User: The target is an ATP-dependent zinc protease from Flammeovirgaceae.

Target sequence: MKKVTRKAEKVLIGSTDHVDIPQLHLQDIACKIDTGAETSAIHCHKVKLIEREGQELICFELLDPEHRQYNGKVFTTSNFKERKVKNTSGSAEYRYVITAEVVIFGKAYTTEFTLADRERMKFPILLGKRLLKKNFLVDVSKDNLSFKQKNNHDSEK

Starting binder: EERERDDEDDLEEELDRLYEEEDEDLEELTEELQRLMENASDGERERLYAELIRLQRETAREYREQRRRIRRRILRRRRRRRRQ

The two are predicted to dock like this:
Amino acid sequence: MKKVTRKAEKVLIGSTDHVDIPQLHLQDIACKIDTGAETSAIHCHKVKLIEREGQELICFELLDPEHRQYNGKVFTTSNFKERKVKNTSGSAEYRYVITAEVVIFGKAYTTEFTLADRERMKFPILLGKRLLKKNFLVDVSKDNLSFKQKNNHDSEK
Amino acid sequence: EERERDDEDDLEEELDRLYEEEDEDLEELTEELQRLMENASDGERERLYAELIRLQRETAREYREQRRRIRRRILRRRRRRRRQ
């Protein structure tokens, strides 16, 4: 096993972008770079826990039904955890969290996404500090840096 | 009288601790495998990702079972108090 080597430089990213999440069949999906959030989130619909043959699974649909990229596909996974969140009534609320790869500047990053069900979200994807802190520097005056790079790359052939 | 509530409060704290431990363990695991994947060939990267998913699933399942056991103990404590 090789000794761990750390890169010294972080990649510059803007305040918003468009990214890919191939495992969830999302391409060029709008995202906000959310330095105020600890973890990343994805807008979803109809999140539920089911049990099949003694195994717990979650099912969900991505995005709001009125979103352009909504297609009604149901995703299922046994790889999930719960996150405790406080609501305004003081009682505990739990949300499910999944793992997926997000592609930014042509590189895949494995990260967790909290499933944001029944929320109004201006951006379907929020990228949070756990992903950002070791990989990116944020320039709030910029937008679509990854998306622009991707489109320039594609124009070369 | 305050003794029984203190016992239930200890169980609630243990429940919170388990959520925190799960979050820390899974973050650590993800970071470790991410580092390995960054230097891997495409084939090895695929194997490492599958291993990450497997370990995450097993770890999360174990924490869910532990939490379920604690929730059952909390319920039993509440039922006993109501009978008194």

Expert: All structures and outcomes here come from computational predictions, not measurements.

User: What does Tyr49Phe/Arg67Ala do to the binder?

Expert: Both sit on helix 2. Tyr49 hydrogen-bonds to target Gln23 and rests against Glu101 and Thr110, while Arg67 forms a salt bridge with target Glu82. The variant ranks lower. Phe49 still meets Gln23 and Glu101 but cannot hydrogen-bond, and Ala67 loses the bridge. Either loss could matter.

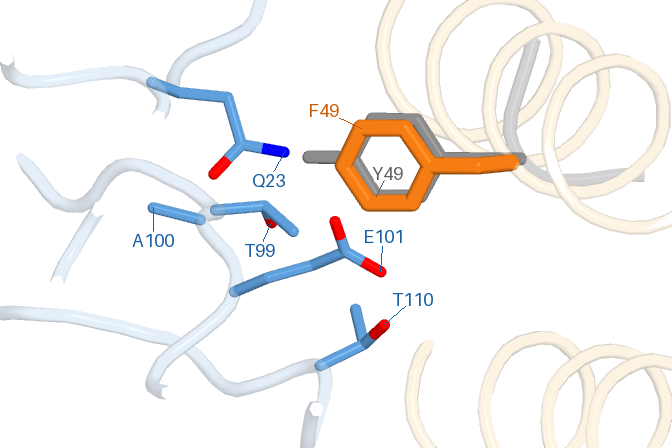
Tyr49Phe near target Gln23, Glu101 and Thr110, with the old side chain gray, the new one orange and target residues blue. Each close-up shows one of several predicted models, with close polar atoms joined by dashes; the text goes by what most predictions agree on, which may be fewer bonds.

User: What about Asp16His/Met37Phe, on helix 1?

Expert: Asp16 pairs with target Lys84, and Met37 grazes target Thr110. The swaps are expected to hurt greatly, and no reliable complex is predicted. Lost charge pairing or crowding by phenylalanine may be responsible.

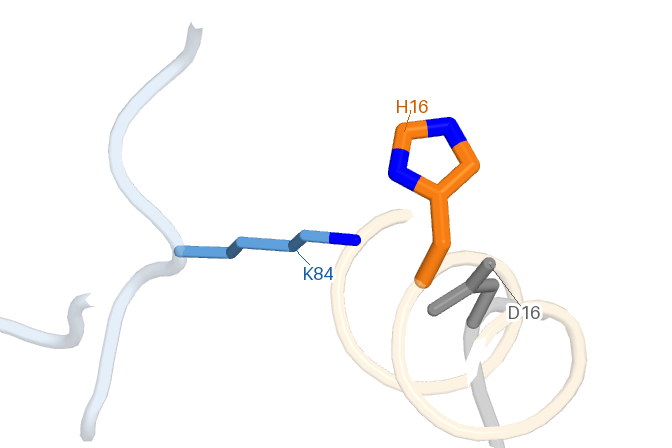
Asp16His beside target Lys84.

User: And Tyr19Leu/Glu38Asp, on the same helix?

Expert: Tyr19 lies against target strand residues Glu82 and Tyr94, while Glu38 leans on target Lys107 and pairs with its charge. This design ranks higher and becomes the parent sequence. Leu19 keeps both neighbors, Asp38 keeps the bridge, and binder Arg45 and Arg64 gain hydrogen bonds to the target backbone. Smaller side chains may let the helices settle closer, though neither swap is tested alone.

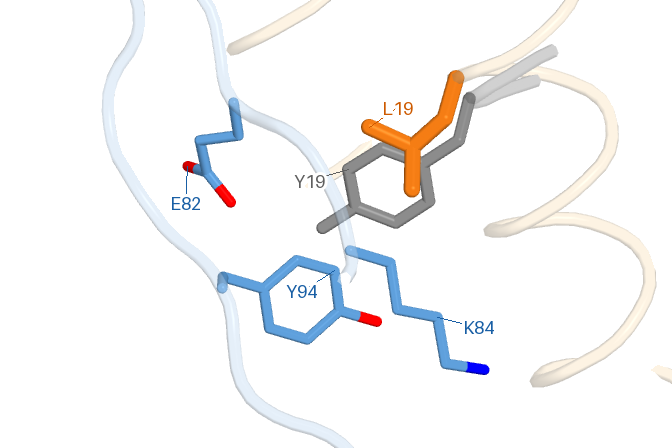
Tyr19Leu among target Glu82, Lys84 and Tyr94.

User: How does Arg61Lys/Arg67Lys fare?

Expert: On helix 2, Arg61 skims target Gln55, and Arg67 both lies against and pairs with target Glu82. The result is inferior by the score. Lys61 has no lasting contact, and Lys67 keeps only the bridge, perhaps because lysine lacks arginine's broad, flat tip.

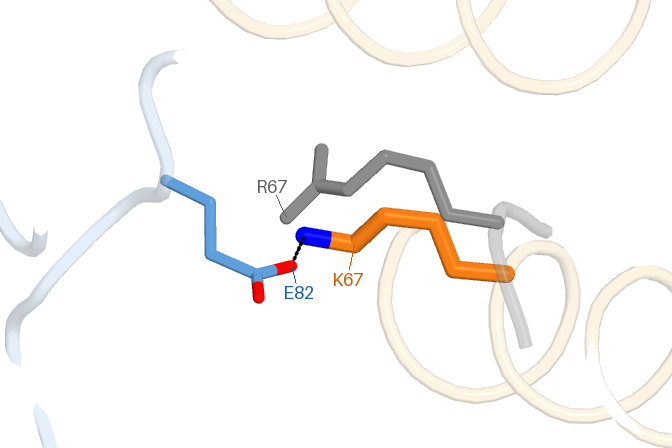
Arg67Lys beside target Glu82.

User: What happens with Arg45Ala/Gln56Gly?

Expert: Helix 2's Arg45 pairs with target Glu101 and hydrogen-bonds to the Ala108 backbone. Gln56 hydrogen-bonds to target Asn79 and Thr99. The design ranks far lower, with no dependable placement on the target. Both swaps remove polar anchors, and glycine may also loosen the helix.

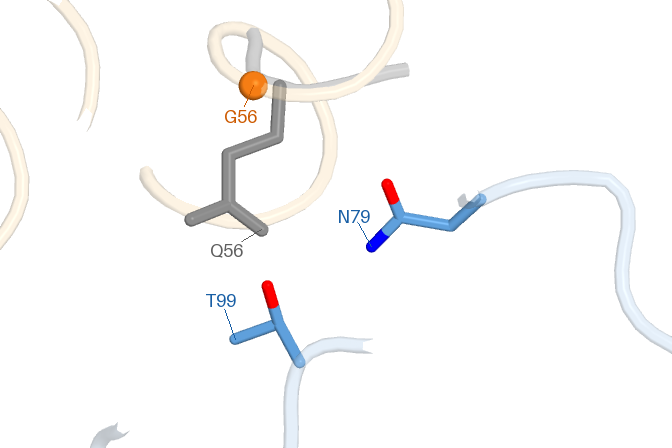
Gln56Gly near target Asn79 and Thr99.

User: And Glu27Asp/Gln34Glu?

Expert: On helix 1, Glu27 rests on and pairs with target Arg130, while Gln34 hydrogen-bonds to target Thr110 and its backbone. These swaps are expected to hurt. Asp27 keeps the bridge but sits near negative target Glu112. Glu34 loses the hydrogen bonds, plausibly because it lacks glutamine's donor group, and binder Asp38 loses its bridge.

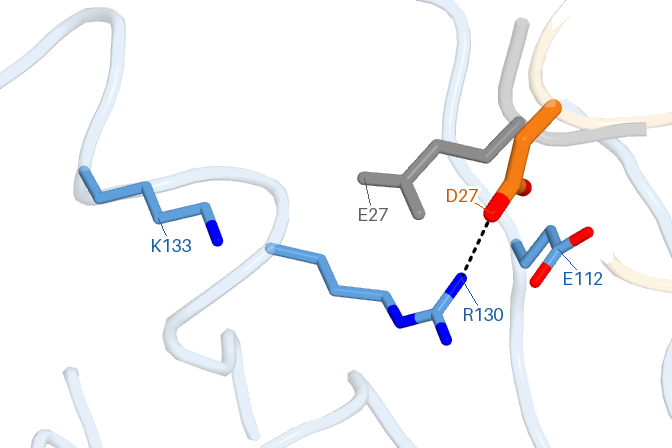
Glu27Asp near target Glu112, Arg130 and Lys133.

User: What does Asn39Ala/Ile53Gln change?

Expert: Asn39, on helix 1, has no stable target contact, and Ile53, on helix 2, rests on target Thr99. The ranking is essentially unchanged, so the parent sequence stays. Ala39 remains uninvolved and Gln53 only brushes target Asn79, suggesting that isoleucine's packing is dispensable.

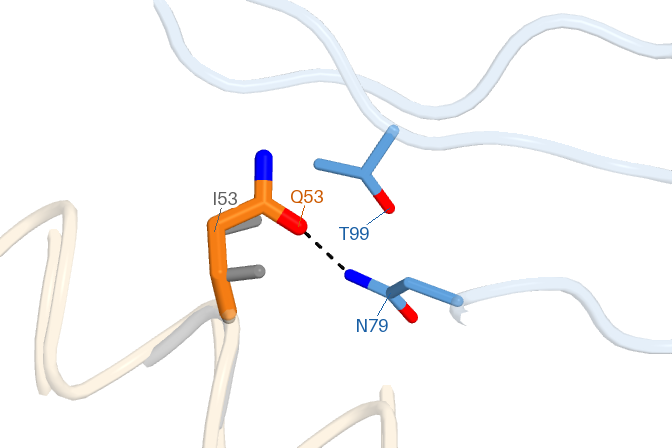
Ile53Gln near target Asn79 and Thr99.

User: How about Leu26Ile/Arg57Ala?

Expert: Leu26, on helix 1, lies against target Lys81, and Arg57, on helix 2, against target loop residues Ser78 and Asn79. The pair is superior by the score and joins the parent sequence. Ile26 only grazes target Lys81 and Glu112, while Ala57 nestles against Asn79 and hydrogen-bonds to it through its own backbone. A small residue may suit this loop, but several contacts vanish elsewhere, leaving the gain partly unexplained.

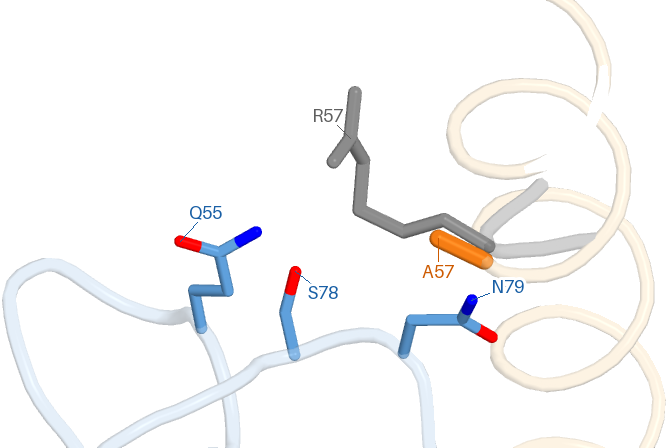
Arg57Ala near target Gln55, Ser78 and Asn79.

User: What comes of Ala60Phe/Arg64Asp, on helix 2?

Expert: Ala60 just reaches target Phe80. Arg64 lies against that residue, hydrogen-bonds to its backbone and pairs with target Glu56. The variant is far inferior by the score, and no credible complex emerges. Aspartate probably repels Glu56, and the added ring may not fit.

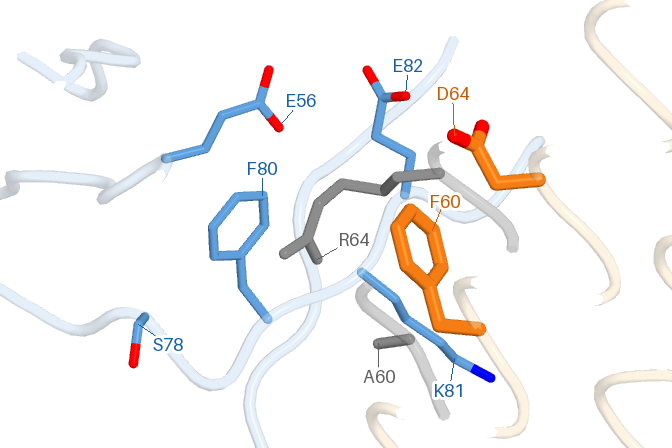
Arg64Asp and Ala60Phe near target Glu56, Phe80 and Glu82.

User: And Ile53Gln/Leu55Thr?

Expert: Ile53 now rests on target Asn79 and Thr99, while nearby Leu55 has no regular partner. This ranks level with the parent sequence, which is retained. Thr55 stays uninvolved, and Gln53 hydrogen-bonds to Asn79 and the Thr99 backbone, apparently an even trade for packing.

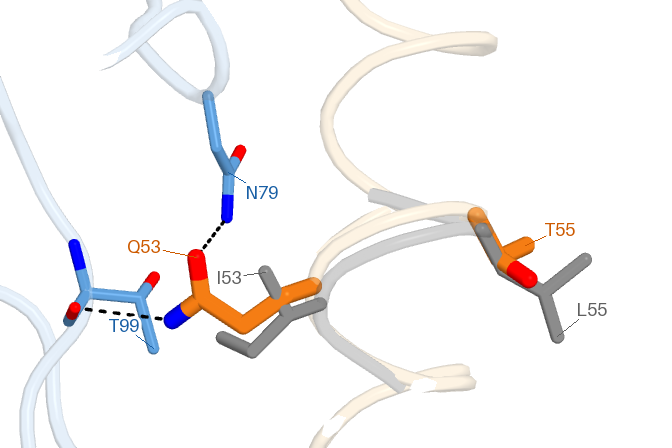
Ile53Gln and Leu55Thr, with target Asn79 and Thr99.

User: What if the swaps are Tyr49Phe/Ile53Gln?

Expert: Tyr49 now lies against target Gln23, Glu101 and Thr110 without a hydrogen bond, and Ile53 against Asn79 and Thr99. The swaps are expected to make little difference and are not kept. Phe49 holds those neighbors and adds target Ala100, while Gln53 repeats its hydrogen bonds. The hydroxyl seems optional here, hinting that Arg67Ala mattered more in the first trial.

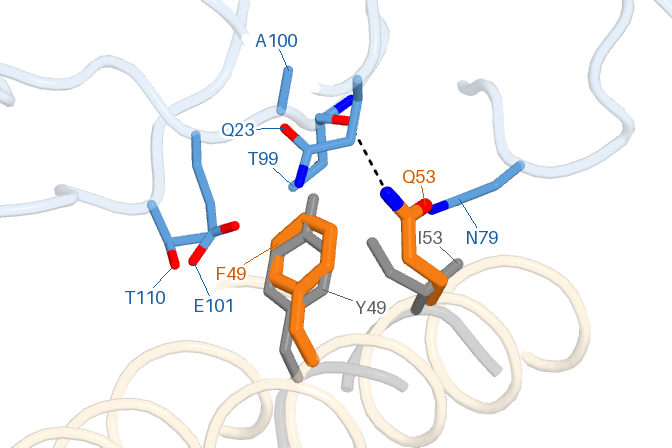
Tyr49Phe and Ile53Gln near target Gln23, Asn79, Thr99, Glu101 and Thr110.

User: How does Arg45Tyr/Arg67Met compare?

Expert: Arg45 engages target Glu101 and the Ala108 backbone, while Arg67 now only skims target Glu82. The two designs rank about equally, and the parent sequence stands. Tyr45 lies against Glu101 and hydrogen-bonds to it, possibly replacing the salt bridge. Met67 loses touch, but had little to lose.

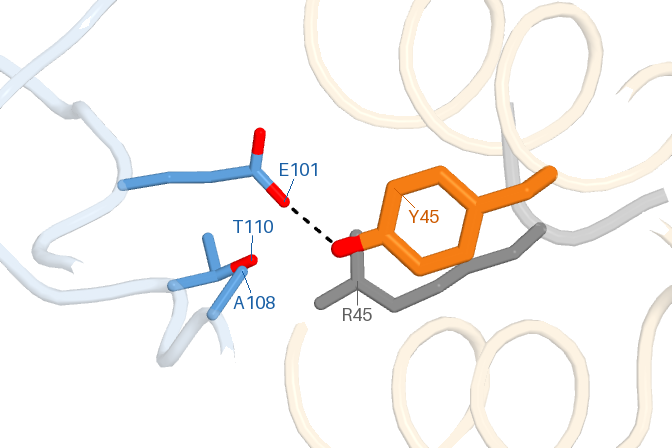
Arg45Tyr near target Glu101, Ala108 and Thr110.

User: What about Glu22Arg/Glu31Asp, on helix 1?

Expert: Glu22 rests against target Lys81, and Glu31 pairs with target Lys134. The design ranks much lower. Arg22 hydrogen-bonds to the target Glu82 backbone but puts positive charge beside Lys81. Asp31 scarcely reaches Lys134, and binder Asp23 loses its bridge to target Arg130. Repulsion and shorter reach may both contribute.

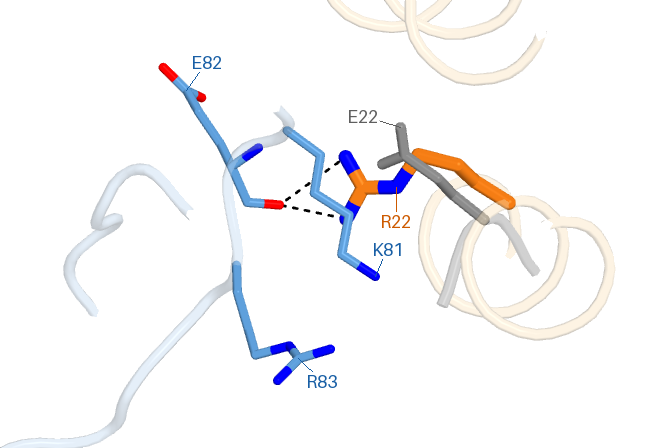
Glu22Arg near target Lys81, Glu82 and Arg83.

User: And Gln34Phe/Asp38Ser?

Expert: Gln34 hydrogen-bonds to target Thr110, and Asp38 pairs with target Lys107. The swaps are expected to hurt badly. Phe34 lies against target Tyr109 and Thr110, while Ser38 finds no partner. Nonpolar packing apparently cannot replace both polar links along this strand.

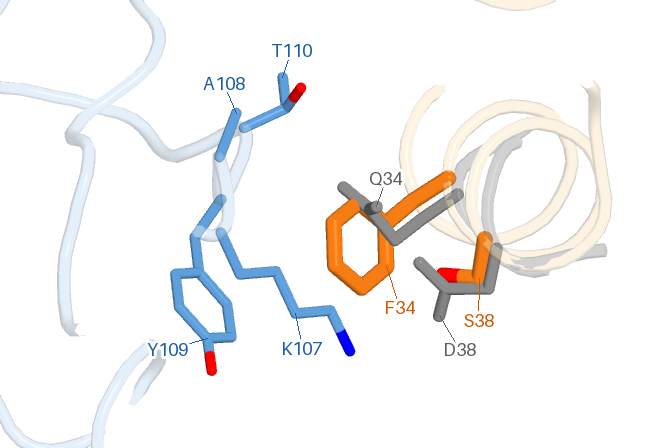
Gln34Phe and Asp38Ser along target Lys107 to Thr110.

User: What does Glu22Trp/Tyr49Glu do?

Expert: Glu22 lies against target Lys81, and Tyr49 against target Gln23, Glu101 and Thr110. By the score it is greatly inferior, with no trustworthy arrangement predicted. Glu49 would trade a ring for a charge that repels Glu101, and tryptophan may crowd Lys81.

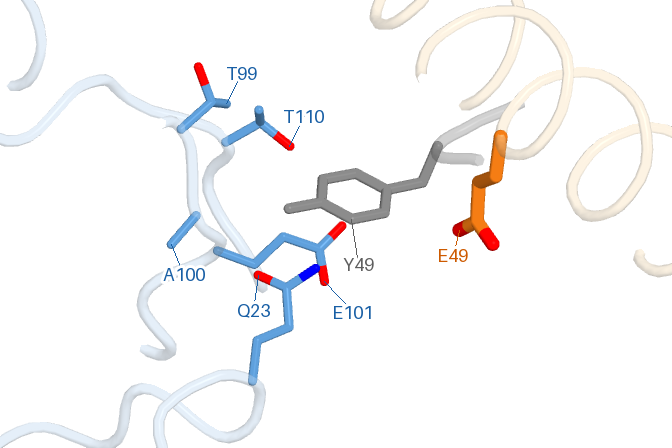
Tyr49Glu near target Gln23, Glu101 and Thr110.

User: How about Ala57Leu/Arg67Gly?

Expert: Ala57 nestles against target Asn79 with a backbone hydrogen bond, and Arg67 grazes target Glu82. This ranks lower. Leu57 meets target Ser78 instead of Asn79, and Gly67 makes no lasting contact. Bulk beside the loop or a more flexible helix may outweigh new contacts from binder Asp16 and Glu27.

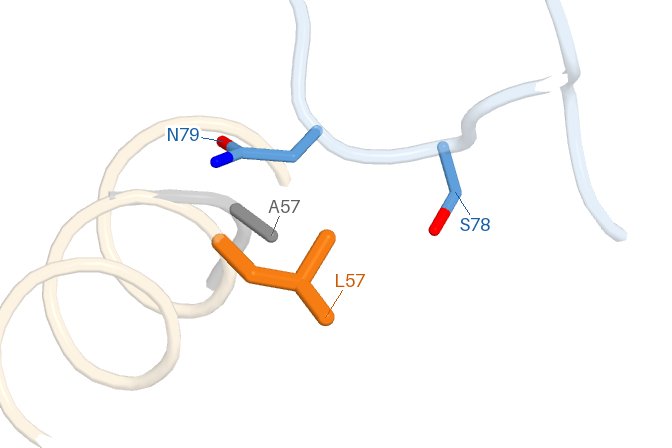
Ala57Leu beside target Ser78 and Asn79.

User: And Asp7Glu/Ile53Glu?

Expert: Asp7, early in helix 1, has no steady partner, and Ile53 rests on target Asn79 and Thr99. The score is much the same, so neither swap is kept. Glu7 stays uninvolved and Glu53 only brushes Asn79. Binder Ala57 loses its hydrogen bond, while Thr30 gains contact with target Thr110. Position 53 again appears tolerant.

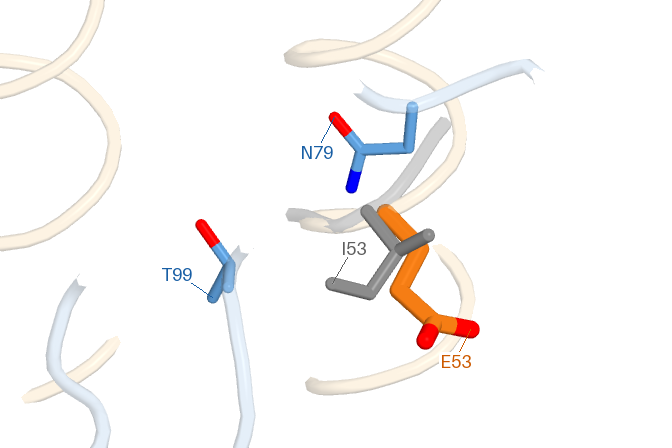
Ile53Glu near target Asn79 and Thr99.

User: Which design is best overall, and what does this target want?

Expert: The best carries Tyr19Leu/Leu26Ile/Glu38Asp/Arg57Ala and ranks higher than the start, with a confidently predicted interface.

Final binder: EERERDDEDDLEEELDRLLEEEDEDIEELTEELQRLMDNASDGERERLYAELIRLQAETAREYREQRRRIRRRILRRRRRRRRQ

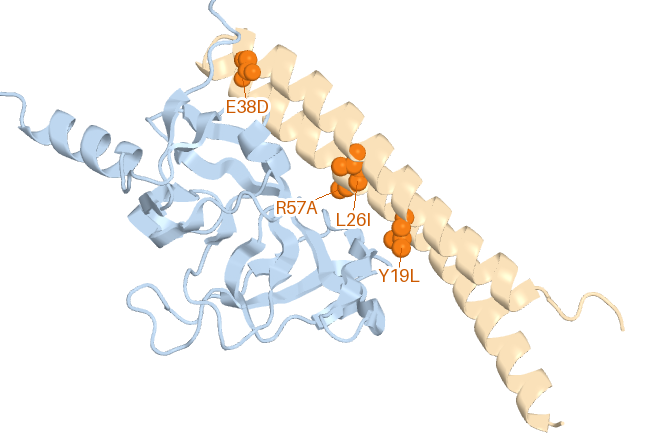
The final complex, with the target pale blue, the binder pale orange and the changed side chains as orange spheres.

The predictions favor an acidic helix 1 facing the target's positive residues: Asp16 at Lys84, Glu22 at Lys81, Asp23 at Lys81, Arg83 and Arg130, Glu31 at Lys134, and Asp38 at Lys107. Binder Leu19 supplies packing against target Glu82 and Tyr94, and Gln34 supplies hydrogen bonds to target Thr110.

On helix 2, they favor Arg64 and Arg68 at target Glu56, Arg71 at target Glu82, and arginine or tyrosine at position 45 facing target Glu101. They also favor an aromatic ring at 49, Gln56 for hydrogen bonds to target Asn79 and Thr99, and a small residue at 57. Position 53 accepts isoleucine, glutamine or glutamate.

Because the swaps come in pairs, individual blame is uncertain. Still, the predictions argue against placing like charges together, removing or shortening polar anchors, putting glycine in helix 2, and adding bulky rings at binder positions 22, 34, 37 or 60.